The target was a Flavobacteriales protein containing an Activator of Hsp90 ATPase homologue 1/2-like C-terminal domain. Its binding site combined aromatic side chains from a strand and a helical stretch with polar loops and several acidic residues.

Target sequence: MKQLEFETEINAAPEKVWETMWSAENYGKWTPGHRYEGNWETASEMRFFDKDNNGMYNRVETHIPNRELKMKHLGWIMAGELDPQNWTDSEVTYFFEPTNSGTLLKIEINALDEFVDFYHGYIPKILANIKELAEN

The binder was a 119-residue nanobody, starting from this sequence: QVQLVETGGGLVQPGGSLRLSCAASGFKVRNNELGWARQVPGKGLEWVSRIVPDWFLLYQDSVKGRFTISRDNAKSTVYLQMNSLKPEDTAVYYCAKGEKKKKKRTYLWGQGTQVTVSS

Here is the predicted structure of the unmutated complex.
């Protein structure tokens, strides 16, 4: 397991950044063609789908609106069917820290060693999309 | 019946390119974990690349930037585009499919195709 950290400064309030990322209306704008199902309640499952109904499902560990979202990765979704994985400590945490000019958005990932290079390629791209969308 | 049949191997000079194909039958390529592994002489089997959802691609460090995995559901085919080949890439390359709903992850393998990079 490797601890990964990513961040970007966004010239928008934390409430705006949160709404940009997690509202059902906006989610598919920074992840084009993707959608989610679930209610974000602590201990509940969130399911995230691409255009082919493939994706991931996660358990919500922490949900503090406009400040923190933590999810444990549970497995794949393949053609709408859950495919559980033995990812013991694989998880992601989103932090929305207020700053004088807006928000410091931080993403911390406890990553499986084999997934590290994927996250380094993927996360900076979605942060750039979120920043552009939240600032405009 | 699930089958995987690799083609496209051969002899190529260093710096050259090959495109491996894996003809798949008995399942939908789009909705399954697929990958390429290789058997280098004198070494164990090692992962080269895997694709799970189309946006989740994994590559071994030594091939990153040179190899590209992709799939075409209409042709029931998985590809490995190999560019800038090196002698160290010489191996038997196997196509693999993940087995769903296994407590321990297992894979179905093809017969393999030989890739030889030599001047």

Every structure and outcome here was computed, and none was measured. Residues are numbered sequentially along each chain, with no antibody scheme. Mutations were always in the binder, and each variant was built on and compared with the best design so far, the incumbent.

## Variant 1: Trp55 and Lys100

Trp55 to Lys in CDR2 was paired with Lys100 to Asn in CDR3. The tryptophan had rested against target His34, Asp50 and Phe118 and hydrogen-bonded to that aspartate, while Lys100 only grazed target Met78 and Asp83. By prediction, the pair probably impaired binding severely. No reliable binding geometry emerged, perhaps because a flexible, charged lysine could not replace the broad indole ring.

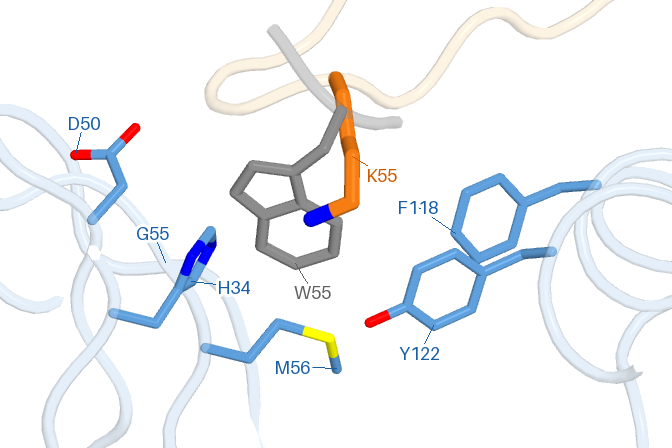
Trp55 to Lys, with the old side chain gray, the new one orange and target residues, including His34, Asp50 and Phe118, blue. The close-ups each come from a single predicted structure, whose polar contacts are dashed; a bond that most other predictions lack is treated as absent in the text.

## Variant 2: Arg30 and Arg50

Arg30 to Asn in CDR1 came with Arg50 to His in CDR2. The arginines had formed salt bridges with target Asp52 and Glu114, respectively, and Arg30 also made a backbone hydrogen bond to target Asn54. Checked in silico, this looked like a major downgrade. The binder could not be placed with confidence, plausibly because it had lost positive charges suited to an acidic site.

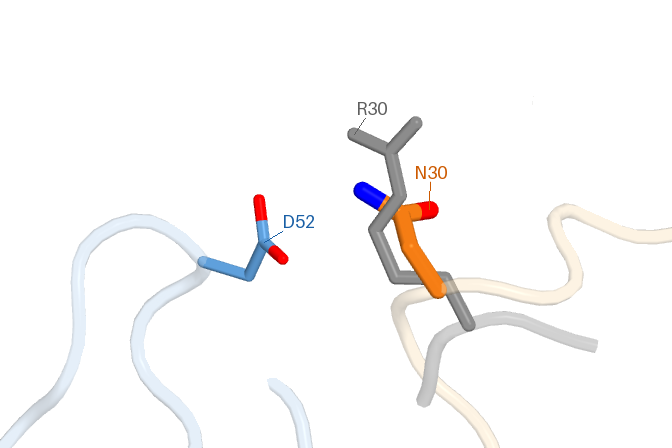
Arg30 to Asn beside target Asp52.

## Variant 3: Asn31 and Pro53

Asn31 to His in CDR1 accompanied Pro53 to Arg in CDR2. The asparagine had hydrogen-bonded to the target's Asn54 and Asp52 backbone and touched its Ala79; the proline lay against target Asn54 and Trp76.

There was reason to expect weaker binding. His31 kept only the alanine contact, and Arg53 exchanged target Trp76 for Gly55. Binder Trp55 also traded packing against target Asp50 for Tyr122. Losing either the hydrogen bonds or the proline's aromatic contact could explain the decline.

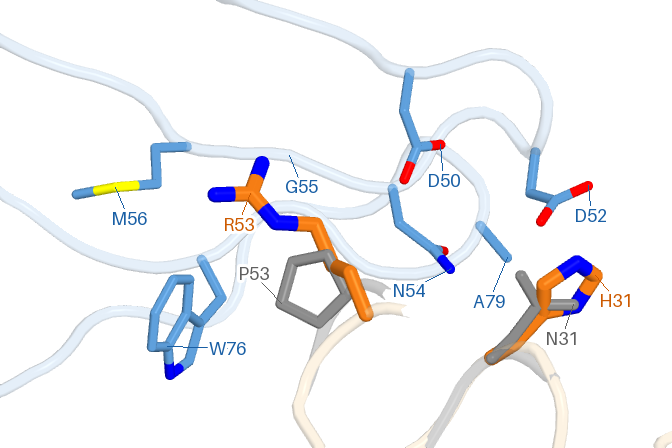
Pro53 to Arg and Asn31 to His near target Asp52, Asn54, Trp76 and Ala79.

## Variant 4: Asp54 and Trp55

Asp54 to Tyr and Trp55 to His changed neighbors in CDR2. The aspartate had sat near the like-charged target Asp52, and the tryptophan against target His34, Asp50 and Phe118. In the model, these mutations probably impaired binding greatly, and they left no convincing complex. Any relief of charge repulsion may have been outweighed by shrinking the ring at position 55.

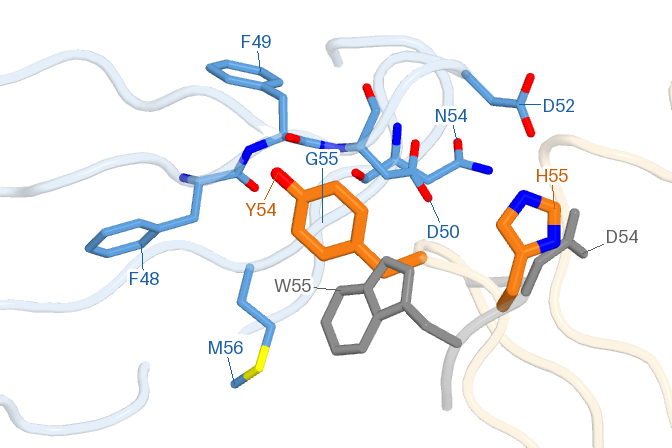
Asp54 to Tyr and Trp55 to His, overlaid on the incumbent's pose, near target Asp50 and Asp52.

## Variant 5: Asn31 and Arg105

Asn31 to Leu was combined with Arg105 to Tyr in CDR3. Asn31 had hydrogen-bonded to target Asp52 and Asn54, while Arg105 made a salt bridge to target Asp83 and a hydrogen bond to target Gln85. Computationally, this looked like a steep downgrade. The binder's placement became uncertain, possibly because leucine's side chain cannot hydrogen-bond and tyrosine supplies no positive charge.

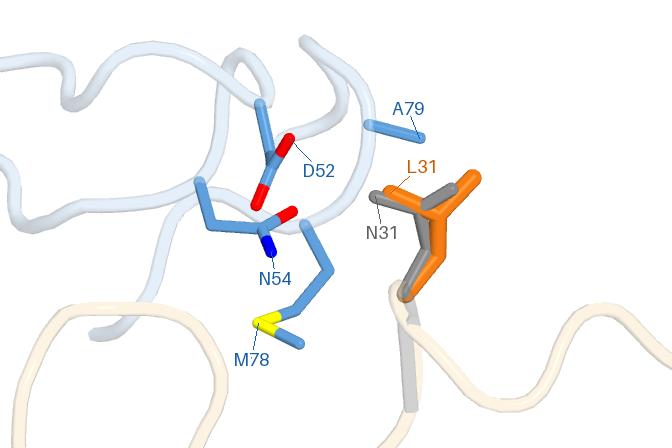
Asn31 to Leu, overlaid on the incumbent's pose, near target Asp52, Asn54 and Ala79.

## Variant 6: Asn31 and Trp55

Asn31 to Leu and Trp55 to His replaced residues that hydrogen-bonded to one target loop, the first at its Asp52 and Asn54 and the second at its Asp50. There was reason to expect much weaker binding. No dependable structure was available to inspect, though loosening both attachments to that loop was a plausible cause.

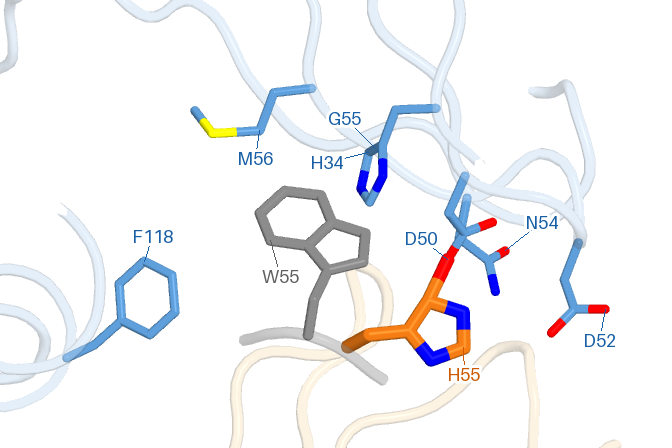
Trp55 to His beside target His34, Asp50 and Phe118.

## Variant 7: Arg50 and Val52

Arg50 to Tyr and Val52 to Gly both fell in CDR2, where the arginine had paired with target Glu114 and the valine had leaned on target Trp76. As modelled, the mutations probably impaired binding badly, and no trustworthy arrangement was found. Besides the lost charge, glycine may have left a gap and made the loop more mobile.

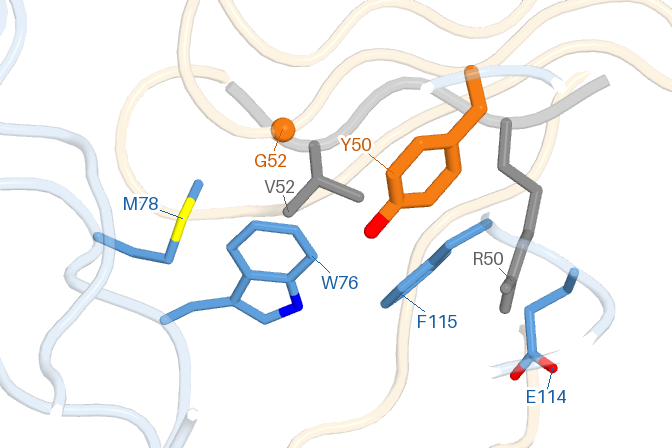
Arg50 to Tyr and Val52 to Gly near target Trp76, Glu114 and Phe115.

## Variant 8: Pro53 and Lys101

Pro53 to Leu came with Lys101 to Arg in CDR3. The proline had touched target Asn54 and Trp76, whereas the lysine scarcely reached target Asp83. Checked in silico, this looked like an upgrade, and both mutations entered the new incumbent.

Leu53 kept the proline's partners and added target Gly55, while Arg101 made no lasting contact. Binder Trp55 gained target Tyr122, and Asn31 lost its bond to the target Asp52 backbone. Fuller nonpolar packing by leucine seemed the likelier explanation, although neither mutation was tested alone.

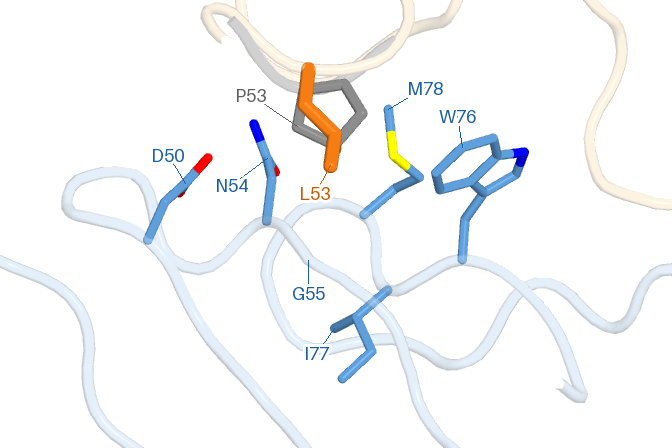
Pro53 to Leu among target Asn54, Gly55 and Trp76.

## Variant 9: Asn31 and Val52

Asn31 to Tyr was paired with Val52 to Ile. The asparagine had hydrogen-bonded to target Asn54, and the valine had touched target Trp76. There was reason to expect far weaker binding.

Tyr31 lay against target Asp52, Asn54 and Ala79 without the hydrogen bond, and Ile52 kept the valine's contact. Leu53 shifted from target Gly55 and Trp76 to Met78, and Trp55 lost target Phe118. The bulky tyrosine may have displaced the neighboring CDR2 loop.

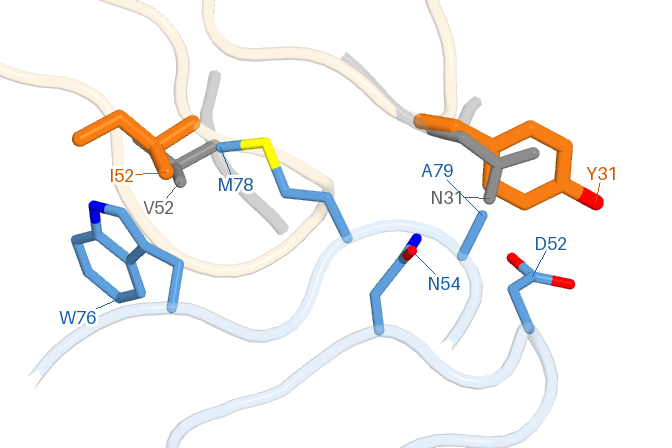
Asn31 to Tyr and Val52 to Ile near target Asn54, Trp76 and Ala79.

## Variant 10: Arg30 and Phe56

Arg30 to Lys accompanied Phe56 to Trp in CDR2. Arg30 had touched target Asp52 and made a backbone hydrogen bond to target Asn54; Phe56 sat among target Trp76, Phe115 and Phe118.

By prediction, the pair probably made little difference to binding, and the incumbent stayed. Lys30 kept only the backbone bond, while Trp56 added target Met56 and Tyr119. Either gains and losses cancelled, or the extra surface contributed little.

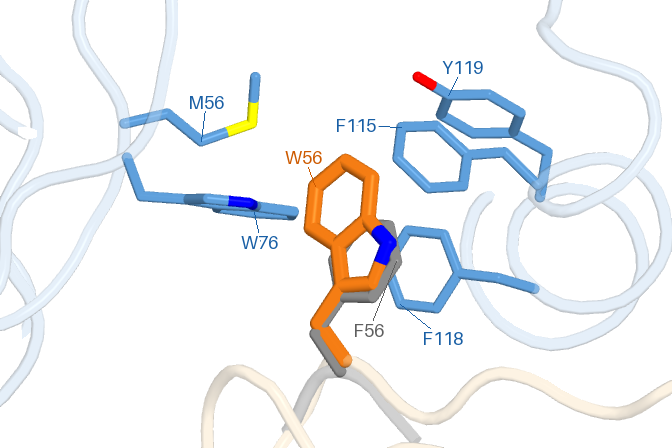
Phe56 to Trp among target Met56, Trp76, Phe115, Phe118 and Tyr119.

## Variant 11: Leu53 and Trp55

Leu53 to Gln came with Trp55 to Leu. Leu53 had covered target Asn54, Gly55 and Trp76, while Trp55 contacted target His34, Asp50, Phe118 and Tyr122. In silico, this looked like a large downgrade.

Gln53 added hydrogen bonds to the target backbone at Gly55 and Ile77, but Leu55 retained only target Phe118 and Tyr122. The new bonds apparently could not make up for losing the indole's reach and its hydrogen bond to target Asp50.

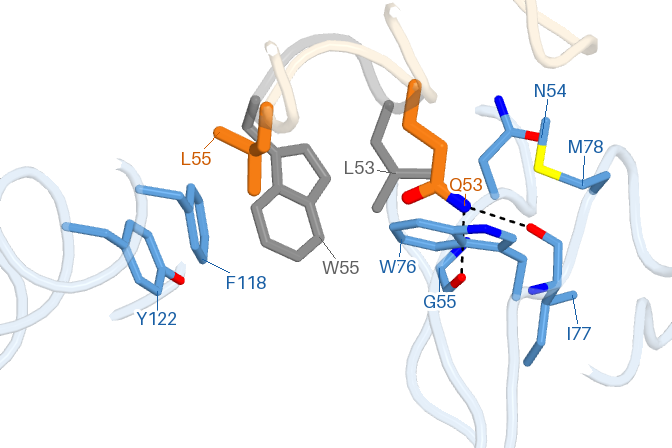
Leu53 to Gln and Trp55 to Leu near target Gly55, Ile77, Phe118 and Tyr122.

## Variant 12: Leu53 and Phe56

Leu53 to Met and Phe56 to Lys changed residues that both touched target Trp76, with Phe56 also meeting target Phe115 and Phe118. In the calculation, they probably impaired binding severely, and no credible complex resulted. Because methionine is nonpolar like leucine, suspicion fell on the cost of burying lysine's charge.

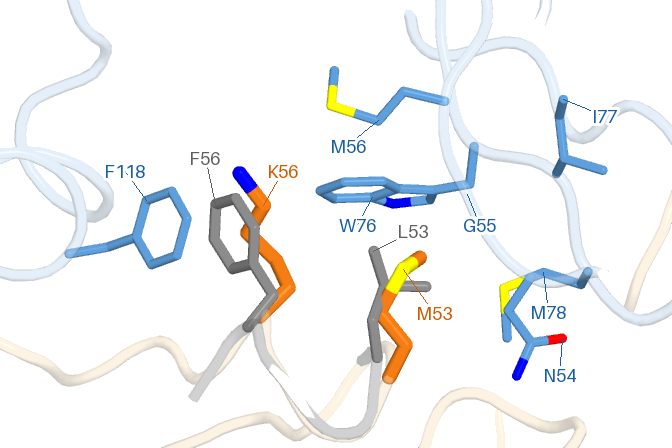
Leu53 to Met and Phe56 to Lys near target Asn54, Trp76 and Phe118.

## Variant 13: Asn31 and Leu58

Asn31 to Asp was combined with Leu58 to Arg in CDR2. Asn31 had hydrogen-bonded to target Asn54, and Leu58 had rested on target Phe115. There was reason to expect much weaker binding.

Asp31 lost the hydrogen bond, Arg58 traded the aromatic contact for a salt bridge with target Glu114, and Trp55 lost target His34 and Tyr122. A negative charge near target Asp52 may have added to these costs.

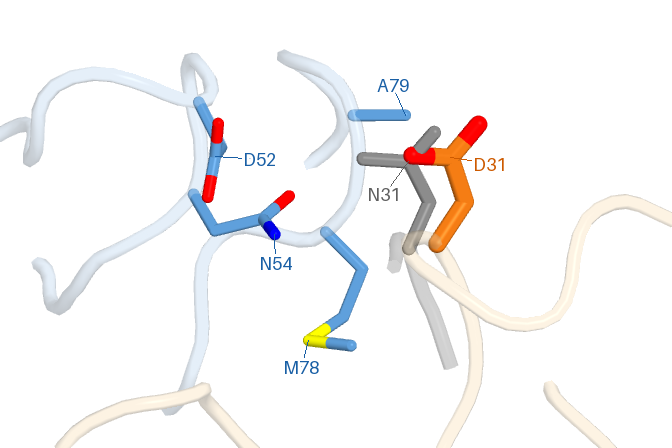
Asn31 to Asp beside target Asp52, Asn54 and Ala79.

## Variant 14: Asn31 and Leu53

Asn31 to His was paired with Leu53 to Ile. The asparagine had contacted target Asn54 and Ala79, and the leucine target Asn54, Gly55 and Trp76. Checked computationally, this looked like a downgrade. Ile53 kept the same partners, but His31 touched only the alanine, which suggested that the missing hydrogen bond to target Asn54 mattered.

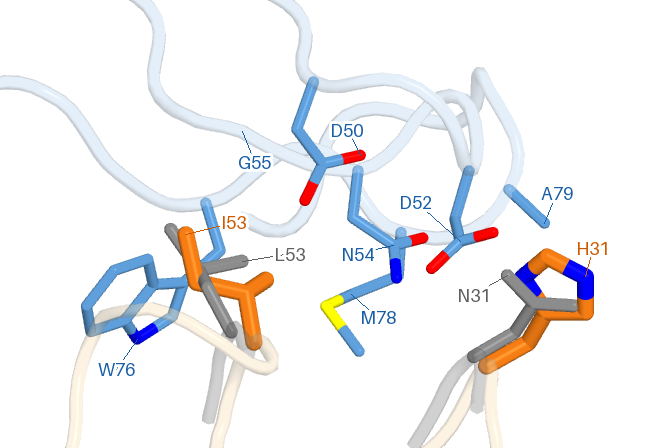
Leu53 to Ile and Asn31 to His near target Asn54, Gly55, Trp76 and Ala79.

## Variant 15: Asn31 and Phe56

Asn31 to Met replaced the hydrogen-bond partner of target Asn54, and Phe56 to Ile replaced the ring among target Trp76, Phe115 and Phe118. As predicted, binding was probably greatly impaired.

Ile56 kept those aromatic neighbors, and Arg101 gained a salt bridge with target Glu81, but Met31 touched only target Ala79. The lost hydrogen bond was again a likely factor, though the contacts did not explain the size of the drop.

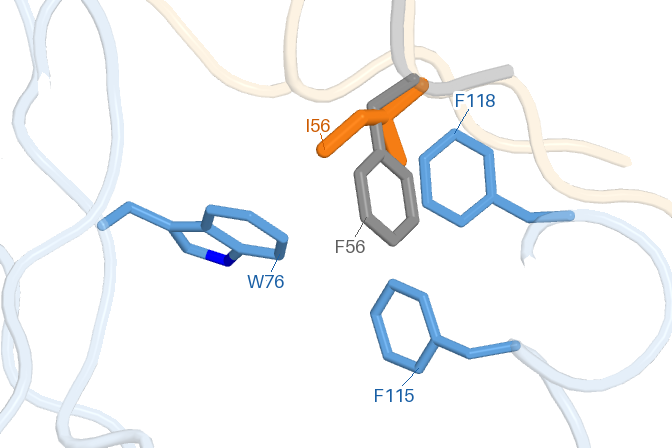
Phe56 to Ile among target Trp76, Phe115 and Phe118.

## Variant 16: Val52 and Phe56

Val52 to Ile came with Phe56 to Val. Both old residues had touched target Trp76, and Phe56 also met target Phe115 and Phe118. There was reason to expect stronger binding, and this variant became the incumbent.

Ile52 spanned target Trp76 and Phe115, while Val56 kept only the phenylalanines. Leu53 reached target Met78, and Asn31 regained its bond to the target Asp52 backbone. Enlarging one side chain while shrinking the other may have seated CDR2 better, but neither could be credited alone.

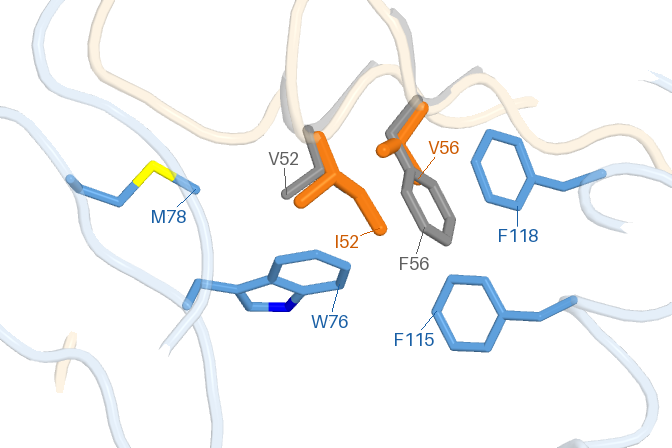
Phe56 to Val and Val52 to Ile among target Trp76, Met78, Phe115 and Phe118.

## Variant 17: Lys28 and Leu57

Lys28 to Asp in CDR1 accompanied Leu57 to Ile in CDR2. Lys28 had no persistent target contact, and Leu57 only brushed target Phe118. In silico, this looked like a wash, so neither mutation was kept. Asp28 and Ile57 remained just as peripheral, which probably explained the tolerance.

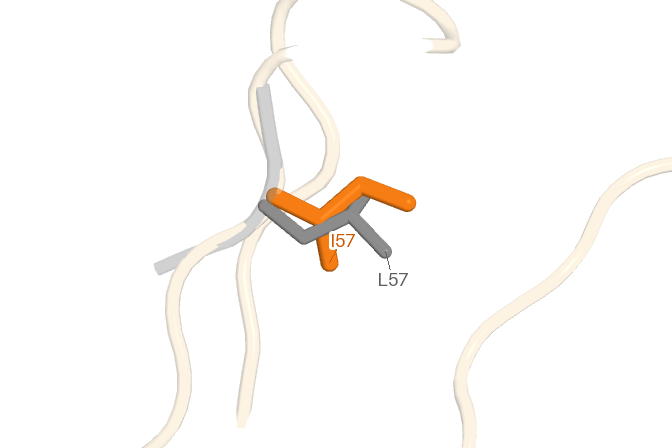
Leu57 to Ile, with no target residue close enough to draw.

## The final design

Variant 16 was the overall best and was predicted to bind far better than the start. It carried Val52 to Ile, Pro53 to Leu, Phe56 to Val and Lys101 to Arg.

Final sequence: QVQLVETGGGLVQPGGSLRLSCAASGFKVRNNELGWARQVPGKGLEWVSRIILDWVLLYQDSVKGRFTISRDNAKSTVYLQMNSLKPEDTAVYYCAKGEKRKKKRTYLWGQGTQVTVSS

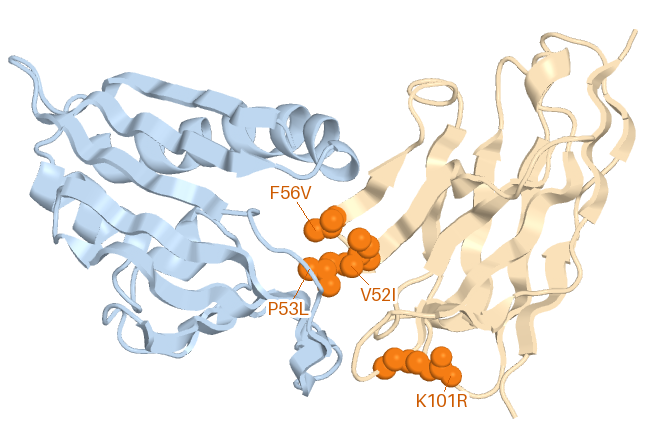
The final complex, with the target pale blue, the binder pale orange and side chains that differ from the start as orange spheres.

## What the target wanted

The predictions favored a nonpolar CDR2 face fitted to target Trp76, Met78, Phe115 and Phe118, with binder Ile52, Leu53, Val56 and Leu58. Fit appeared to matter more than bulk, and position 56 needed no ring when paired with Ile52. They also favored Trp55, which combined broad packing with a hydrogen bond to target Asp50, and Asn31, whose small neutral amide suited target Asp52 and Asn54. Around this core, binder Arg50, framework Lys64, Lys100 and Arg105 paired with target Glu114, Asp117, Glu81 and Asp83, respectively.

Because mutations came in pairs, lessons about single positions remained inferences. Still, every variant that replaced Asn31, Arg50 or Trp55 was predicted to bind worse. The predictions also argued against glycine at binder position 52 and positive charge at 53, 56 or 58, favoring a binder that kept its core nonpolar and its basic side chains at the acidic rim.